Client: The surface my nanobody covers takes in part of a helix, some strands and the nearby loops of a DUF3888 domain-containing protein from Bacillales.

The target is: MKKIIIFVLTTLLFSQPVHATESKTECDLMKRAFIEAMLDKIGNAVRINGTNRLWYRGVEEILDVSRPDPRKLTHFNVTIRVQTFAGPHNPPYALETMTIKLPEGEVINYNIKWLKP

The starting binder is: QVQLVESGGGLVQAGGSLRLSCAASGNISSNAYVGWYRQTPGSQRELVATIAGFAGSSAGNTNYVDSVKGRFTISGDNAKNTVYLQMSSLKPEDTAVYYCNLLNFYLGRGYVESYWGQGTQVTVSS

Predicted complex (target, then binder):
């Protein structure tokens, strides 16, 4: 009797869609929090390695996060894309993609894609 | 964060006038720009007019697109954190949803925050 009750409870826990929804929402919040912590590194990358233009806060994209050496648990390559512009009503816009080594903060790759005027 | 609330839209006959209001609240930077945009179904939002901040009638930097010059006036009220669009000599082609946009410029940090209101409908009948 106790084993049957335990089996039924375990099956119900696997079928709950609420956990999947909360997990996705939490992931989005973690991504936003990470970008907020990275704002100075992003700004320096745009200024030094990129166009030195203003970028939009709030629409940054994390394209990739990896550990280049799996033996170093604290070292990452992060690829982030931002949209830049020259000022209000001043096209052209650009998508600027940067790869930053963490924790050092070195930009190891930078690409600029200009959008249609 | 910033919240924008547009008001003052409605139905008006060609040749008539309307005054739109955009009331802003929240954390507004000292380097803010406010703009009015408009959009018809199936088209991108089009810029109408801009003003630097919420400057009083004597202090603002304003810009207009050619299609509204001489007919529309953008102005601000710093005490109310509100920007106005006075629309005169309205034409049926001015029919659109009008949106307020605020840009918070953080020049020392290198980024901009963009905020939009919900929009207000302007309909100009012949």
């Amino acid at each position: 009797m106790k084993k049957i009750i335990i089996f039924v409870l375990t099956t119900l826990l696997f079928s709950q869609p609420v956990h999947a929804t909360e997990s996705k929402t939490e992931c989005d919040l973690m991504k936003r929090a990470f970008i907020e912590a990275m704002l100075d590194k992003i700004g320096n990358a745009v200024r030094i390695n990129g166009t030195n233009r203003l970028w939009y806060r709030g629409v940054e994209e994390i394209l990739d996060v990896s550990r280049p050496d799996p033996r170093k648990l604290t070292h990452f390559n992060v690829t982030i894309r931002v949209q830049t512009f020259a000022g209000p009503h001043n096209p052209p816009y650009a998508l600027e993609t940067m790869t930053i080594k963490l924790p050092e903060g070195e930009v190891i790759n930078y690409n600029i894609k200009w959008l249609k005027p | 964060q910033v919240q924008l609330v547009e008001s003052g839209g409605g139905l008006v006959q060609a040749g008539g006038s309307l005054r739109l209001s955009c009331a802003a609240s929240g954390n507004i930077s000292s380097n803010a720009y406010v703009g009015w945009y408009r959009q018809t179904p199936g088209s991108q939002r089009e810029l109408v007019a801009t003003i630097a901040g919420f400057a009083g009638s004597s202090a603002g930097n304003t810009n207009y697109v050619d299609s509204v010059k001489g007919r529309f006036t953008i102005s601000g009220d710093n005490a109310k954190n509100t920007v106005y669009l006075q629309m005169s000599s309205l034409k049926p082609e001015d029919t659109a949803v009008y949106y307020c946009n605020l840009l918070n410029f953080y020049l020392g940090r290198g980024y901009v925050e963009s905020y939009w209101g919900q929009g207000t409908q302007v309909t100009v009948s012949s």

Consultant: I number each chain sequentially, without an antibody scheme. Every structure and binding effect here is computed, not measured in a laboratory. Each variant builds on the best design so far, the incumbent, and is compared with it.

Client: Binder Y33 rests on target P88, L107 on L54, and Y111 on L39, W55 and R57, hydrogen-bonding to that arginine. Would Y33F/L107E/Y111W hurt how it sticks?

Consultant: Yes, it's predicted to hurt. No reliable pose emerges, and with the substitutions made together, none can be singled out.

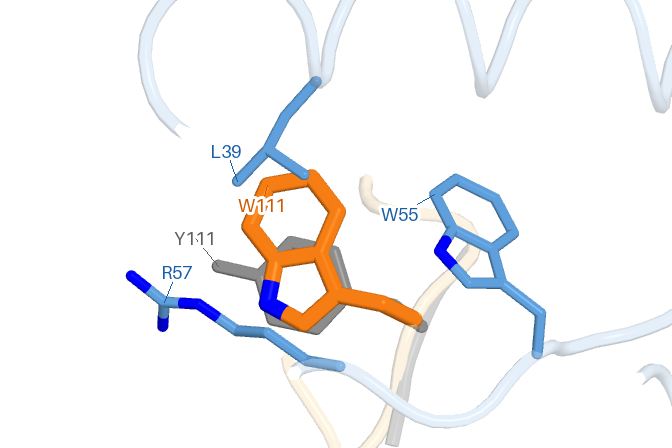
Y111W by target L39, W55 and R57, with the old side chain gray, the new one orange and target residues blue. Dashes in these pictures mark polar contacts in a single prediction; the text goes by what most predictions agree on, which may be fewer bonds.

Client: Does Y33L alone, changing that ring against target P88, improve binding?

Consultant: No, it's predicted to bind worse. Leucine still touches P88, but binder Y111 and E113 lose their polar bonds to target R57, and S114 leaves Y56. The ring may help seat the whole binder.

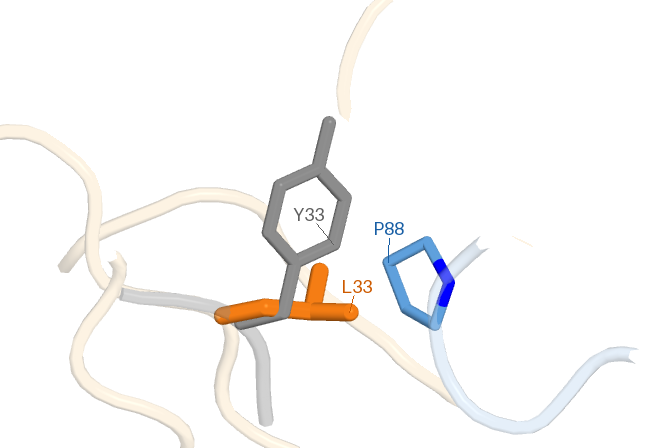
Y33L beside target P88.

Client: Binder T50, in CDR2, lies against target H89, and E113 forms a salt bridge with R57. Does T50P/E113Y hurt?

Consultant: Yes, modelled binding suffers. Both new residues keep their partners, but tyrosine cannot make the salt bridge, and CDR3 loses some packing on target L54. The missing charge or proline's rigidity could be responsible.

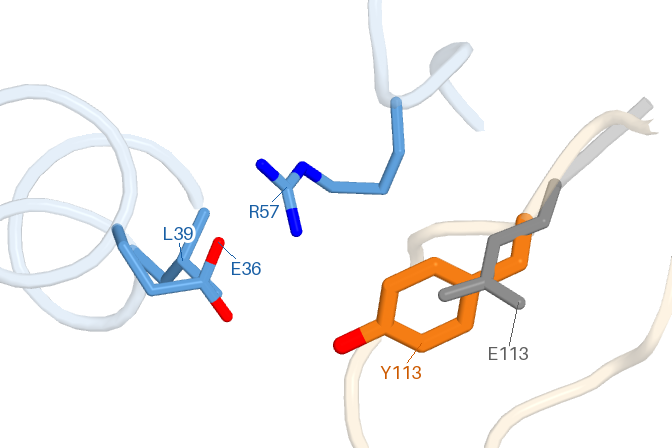
E113Y near target E36, L39 and R57.

Client: Binder R109 pairs with D40 on the target's helix. Would R109H hurt?

Consultant: Yes, it's expected to. Histidine is shorter and mostly uncharged, which may contribute, but the pose is too uncertain to tell.

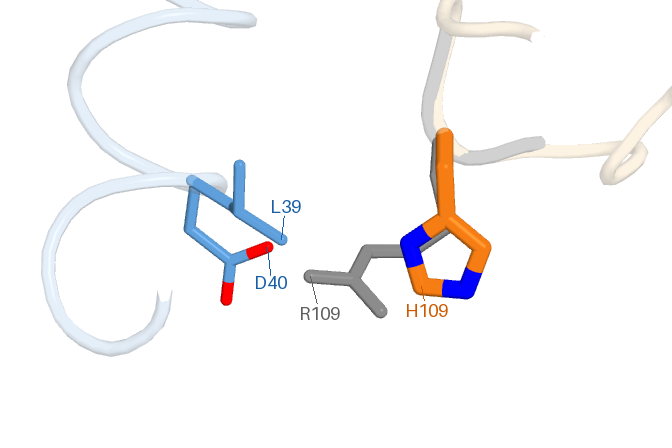
R109H near target L39 and D40.

Client: Binder G110 hydrogen-bonds to target W55, backbone to backbone. Does G110D make it bind better?

Consultant: No, predicted binding is far worse, with no dependable pose. Aspartate's charge or bulk may be unwelcome so close to the target strand.

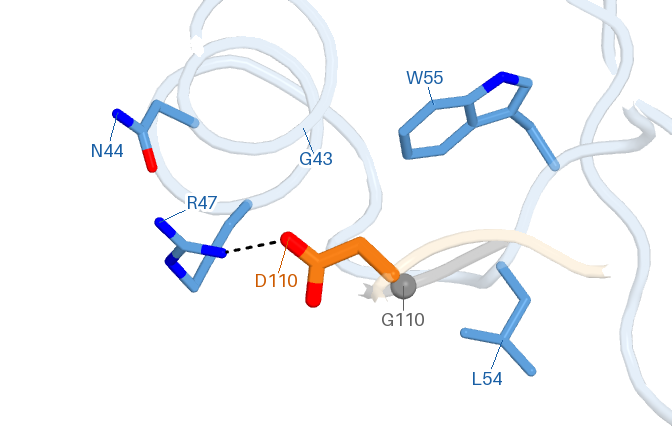
G110D amid target G43, N44, R47, L54 and W55.

Client: Binder L103 touches target P88, and Y111 covers L39, W55 and R57. V112 contacts L54 and F85 and pairs with the backbone of W55 and R57. Does L103F/Y111R/V112A hurt?

Consultant: Yes, badly, in the prediction, and the binder finds no clear placement. Alanine offers less hydrophobic surface and arginine may repel target R57, but neither effect is isolated.

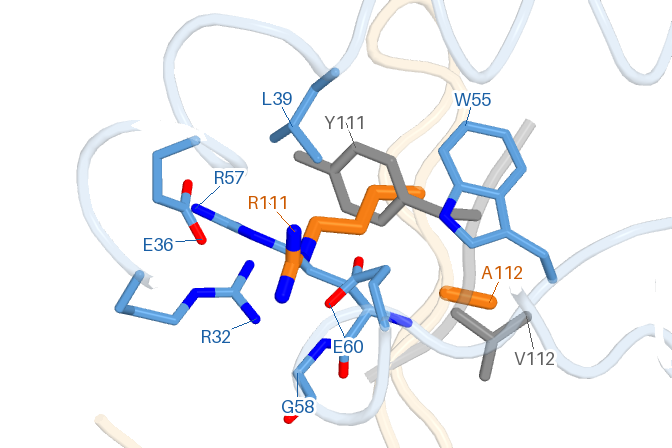
V112A and Y111R, overlaid on the earlier design's pose, near target L39, W55 and R57.

Client: Binder A32 has no steady contact, while L103 sits on target P88. Would A32N/L103E hurt?

Consultant: No, likely no real effect on predicted binding. N32 stays unengaged. E103 hydrogen-bonds to target Y56 and the H89 backbone, and binder Y33 and G35 gain backbone bonds to H89. The cost of burying a charge may offset these gains. We keep the starting design.

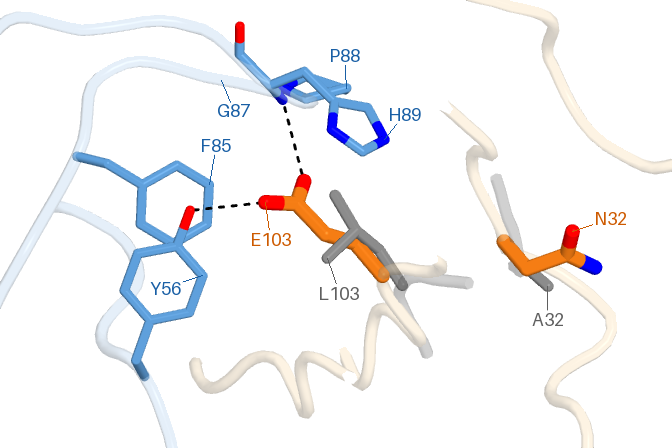
L103E, from A32N/L103E, near target Y56, P88 and H89.

Client: Back to binder G110 and its backbone bond with target W55: does G110S help?

Consultant: No, computed binding stays about the same. Serine keeps that bond and adds another to W55. However, binder F105 leaves target F85, L107 leaves L54, and Y111 loses its bond to R57, perhaps cancelling the benefit.

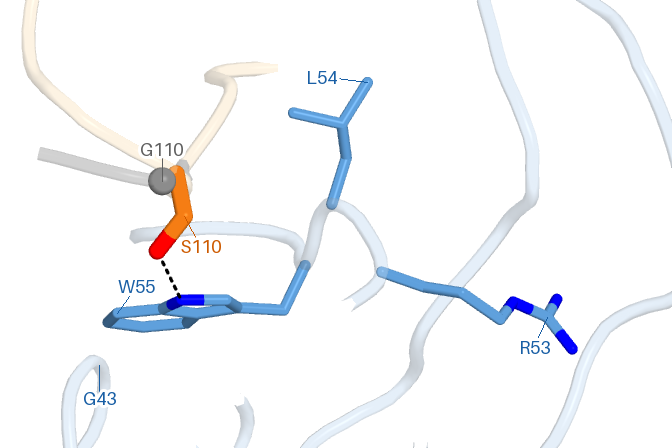
G110S beside target R53, L54 and W55.

Client: Binder F105 nestles against target L54, F85 and P88, R109 pairs with D40, and G110 with W55. Does F105L/R109H/G110S hurt?

Consultant: No, predicted binding is essentially unchanged, so it isn't adopted. L105 only grazes L54, and H109 only brushes D40. Serine's extra bond to W55 may compensate; either way, the D40 salt bridge looks dispensable in this combination.

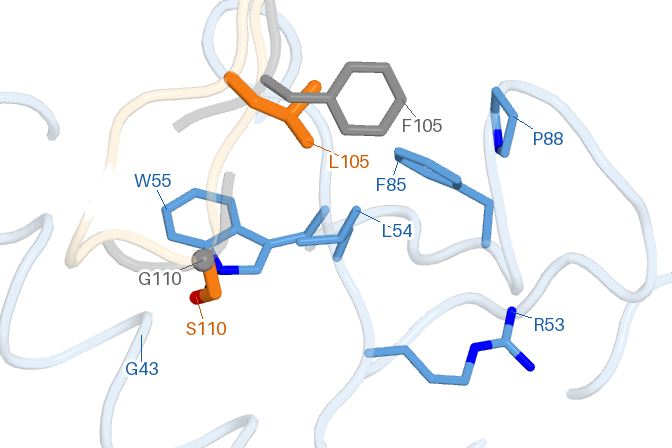
G110S and F105L near target L54, W55, F85 and P88.

Client: Binder L103 meets target P88, Y106 has no lasting contact, and E113 pairs with R57. Would L103E/Y106T/E113D hurt?

Consultant: No, it should help, actually, and becomes the incumbent. E103 again bonds to target Y56 and H89, with binder Y33 and G35 also engaging H89. D113 keeps the salt bridge, and T106 stays clear. The polar network plausibly helps, but L103E was neutral alongside A32N, so the credit belongs to the set.

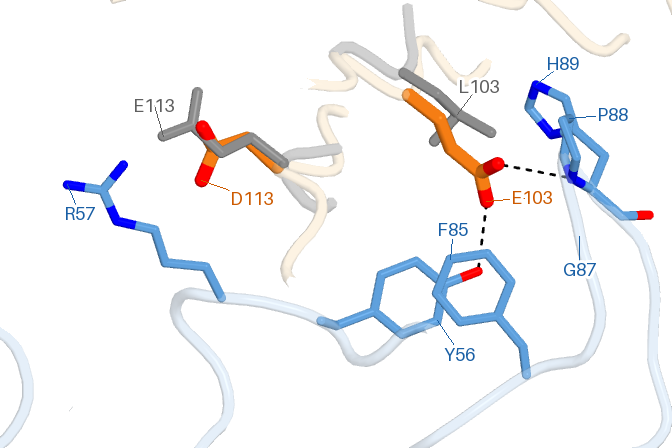
L103E and E113D near target Y56, R57 and H89.

Client: Binder E103 now bridges target Y56 and H89. Does E103Y improve on that?

Consultant: No, it's predicted to bind far worse, without a credible pose. Leucine and glutamate both fit here, so the ring is probably too bulky, and it gives up the carboxylate's bonds.

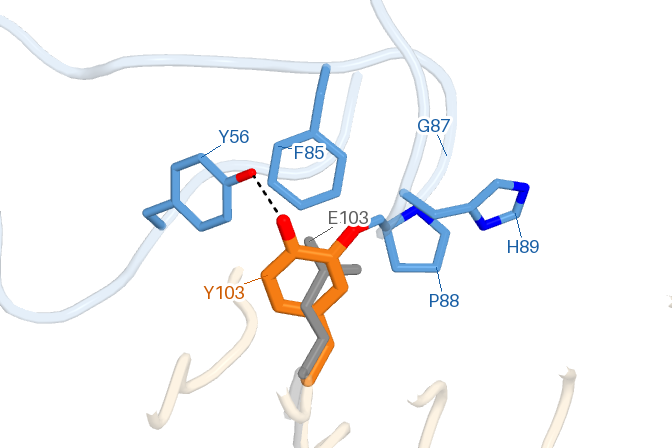
E103Y near target Y56, P88 and H89.

Client: The incumbent still has G110 paired with target W55. Does G110S hurt in this background?

Consultant: No, it's predicted to help, giving a new incumbent. Serine again adds a bond to W55. The L107 and Y111 contacts it cost earlier are already gone, which may explain why it now pays off.

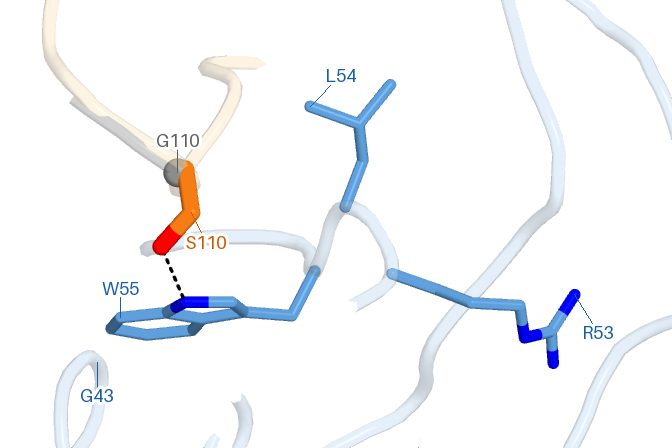
G110S next to target G43, L54 and W55.

Client: Binder S114 lies against target Y56. Would S114Y hurt?

Consultant: Yes, it's predicted to hurt a great deal. Tyrosine keeps Y56 and also reaches target V59, so the contacts don't explain the drop.

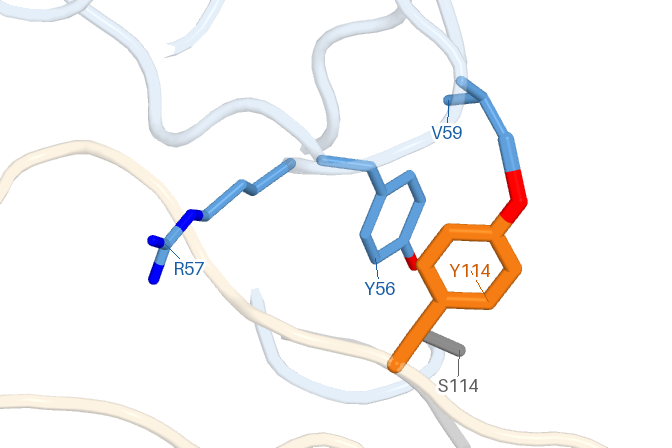
S114Y near target Y56, R57 and V59.

Client: The backbone of binder G35, in CDR1, bonds to target H89. Does G35L strengthen binding?

Consultant: No, modelled binding is much weaker. Leucine touches H89, but the binder shifts, and its Y33, T50 and N101 lose hold of that histidine. Glycine probably leaves the room H89 needs.

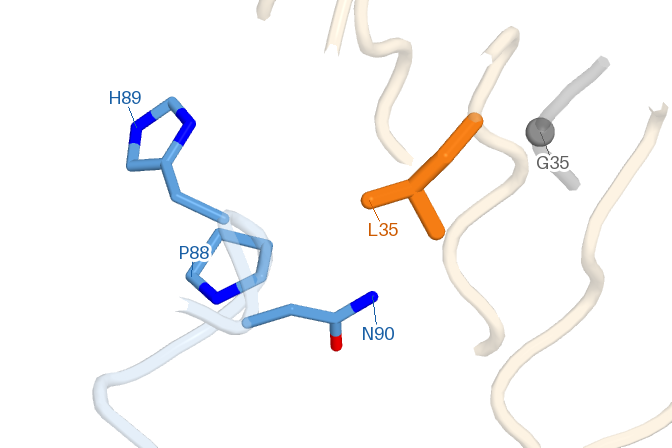
G35L against target P88, H89 and N90.

Client: Neither N31 nor A32 in the binder's CDR1 touches the target steadily. Does N31I/A32N hurt?

Consultant: No, the prediction improves, making this the incumbent. Neither new residue makes steady contact either, so any effect is presumably indirect, perhaps through loop shape.

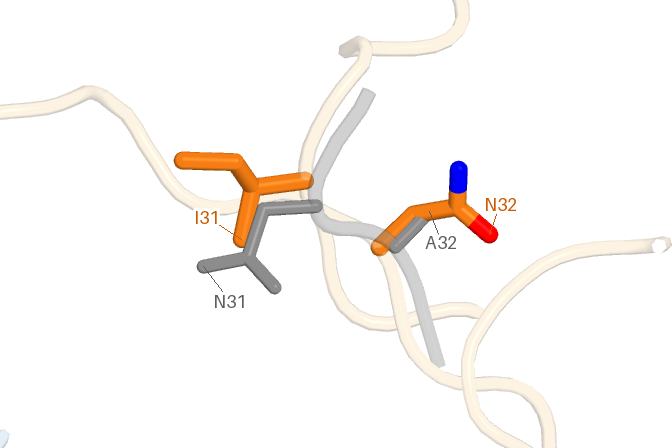
N31I and A32N, with no target residue close enough to draw.

Client: Which design comes out best overall?

Consultant: That one, carrying N31I/A32N/L103E/Y106T/G110S/E113D. It is predicted to bind far better than the start, with a confidently modelled interface.

Its sequence is: QVQLVESGGGLVQAGGSLRLSCAASGNISSINYVGWYRQTPGSQRELVATIAGFAGSSAGNTNYVDSVKGRFTISGDNAKNTVYLQMSSLKPEDTAVYYCNLENFTLGRSYVDSYWGQGTQVTVSS

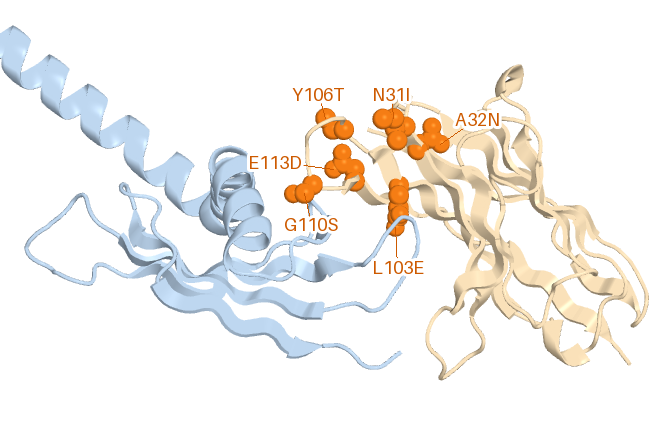
The final complex, with the target pale blue, the binder pale orange and changed side chains as orange spheres.

Client: So what does this target want from a binder?

Consultant: The predictions favor a pocket for target H89, lined by binder Y37, L47, T50 and N101, with glycine at 35. Tyrosine at 33 covers P88, and glutamate at 103 links H89 to Y56.

They also favor CDR3 pairing with the target backbone at W55 and R57, through a small, neutral serine at 110 and valine at 112. Hydrophobic F105, Y111 and V112 cover the target's L39, L54, F85 and P88 between them. An acid at 113 suits R57, and arginine at 109 suits D40, though that bridge is not always needed.

Avoid leucine at binder positions 33 and 35, tyrosine at 103 and 114, and aspartate at 110. Extra contacts alone don't ensure better predicted binding, and a substitution that is neutral in one background may be worth trying in another.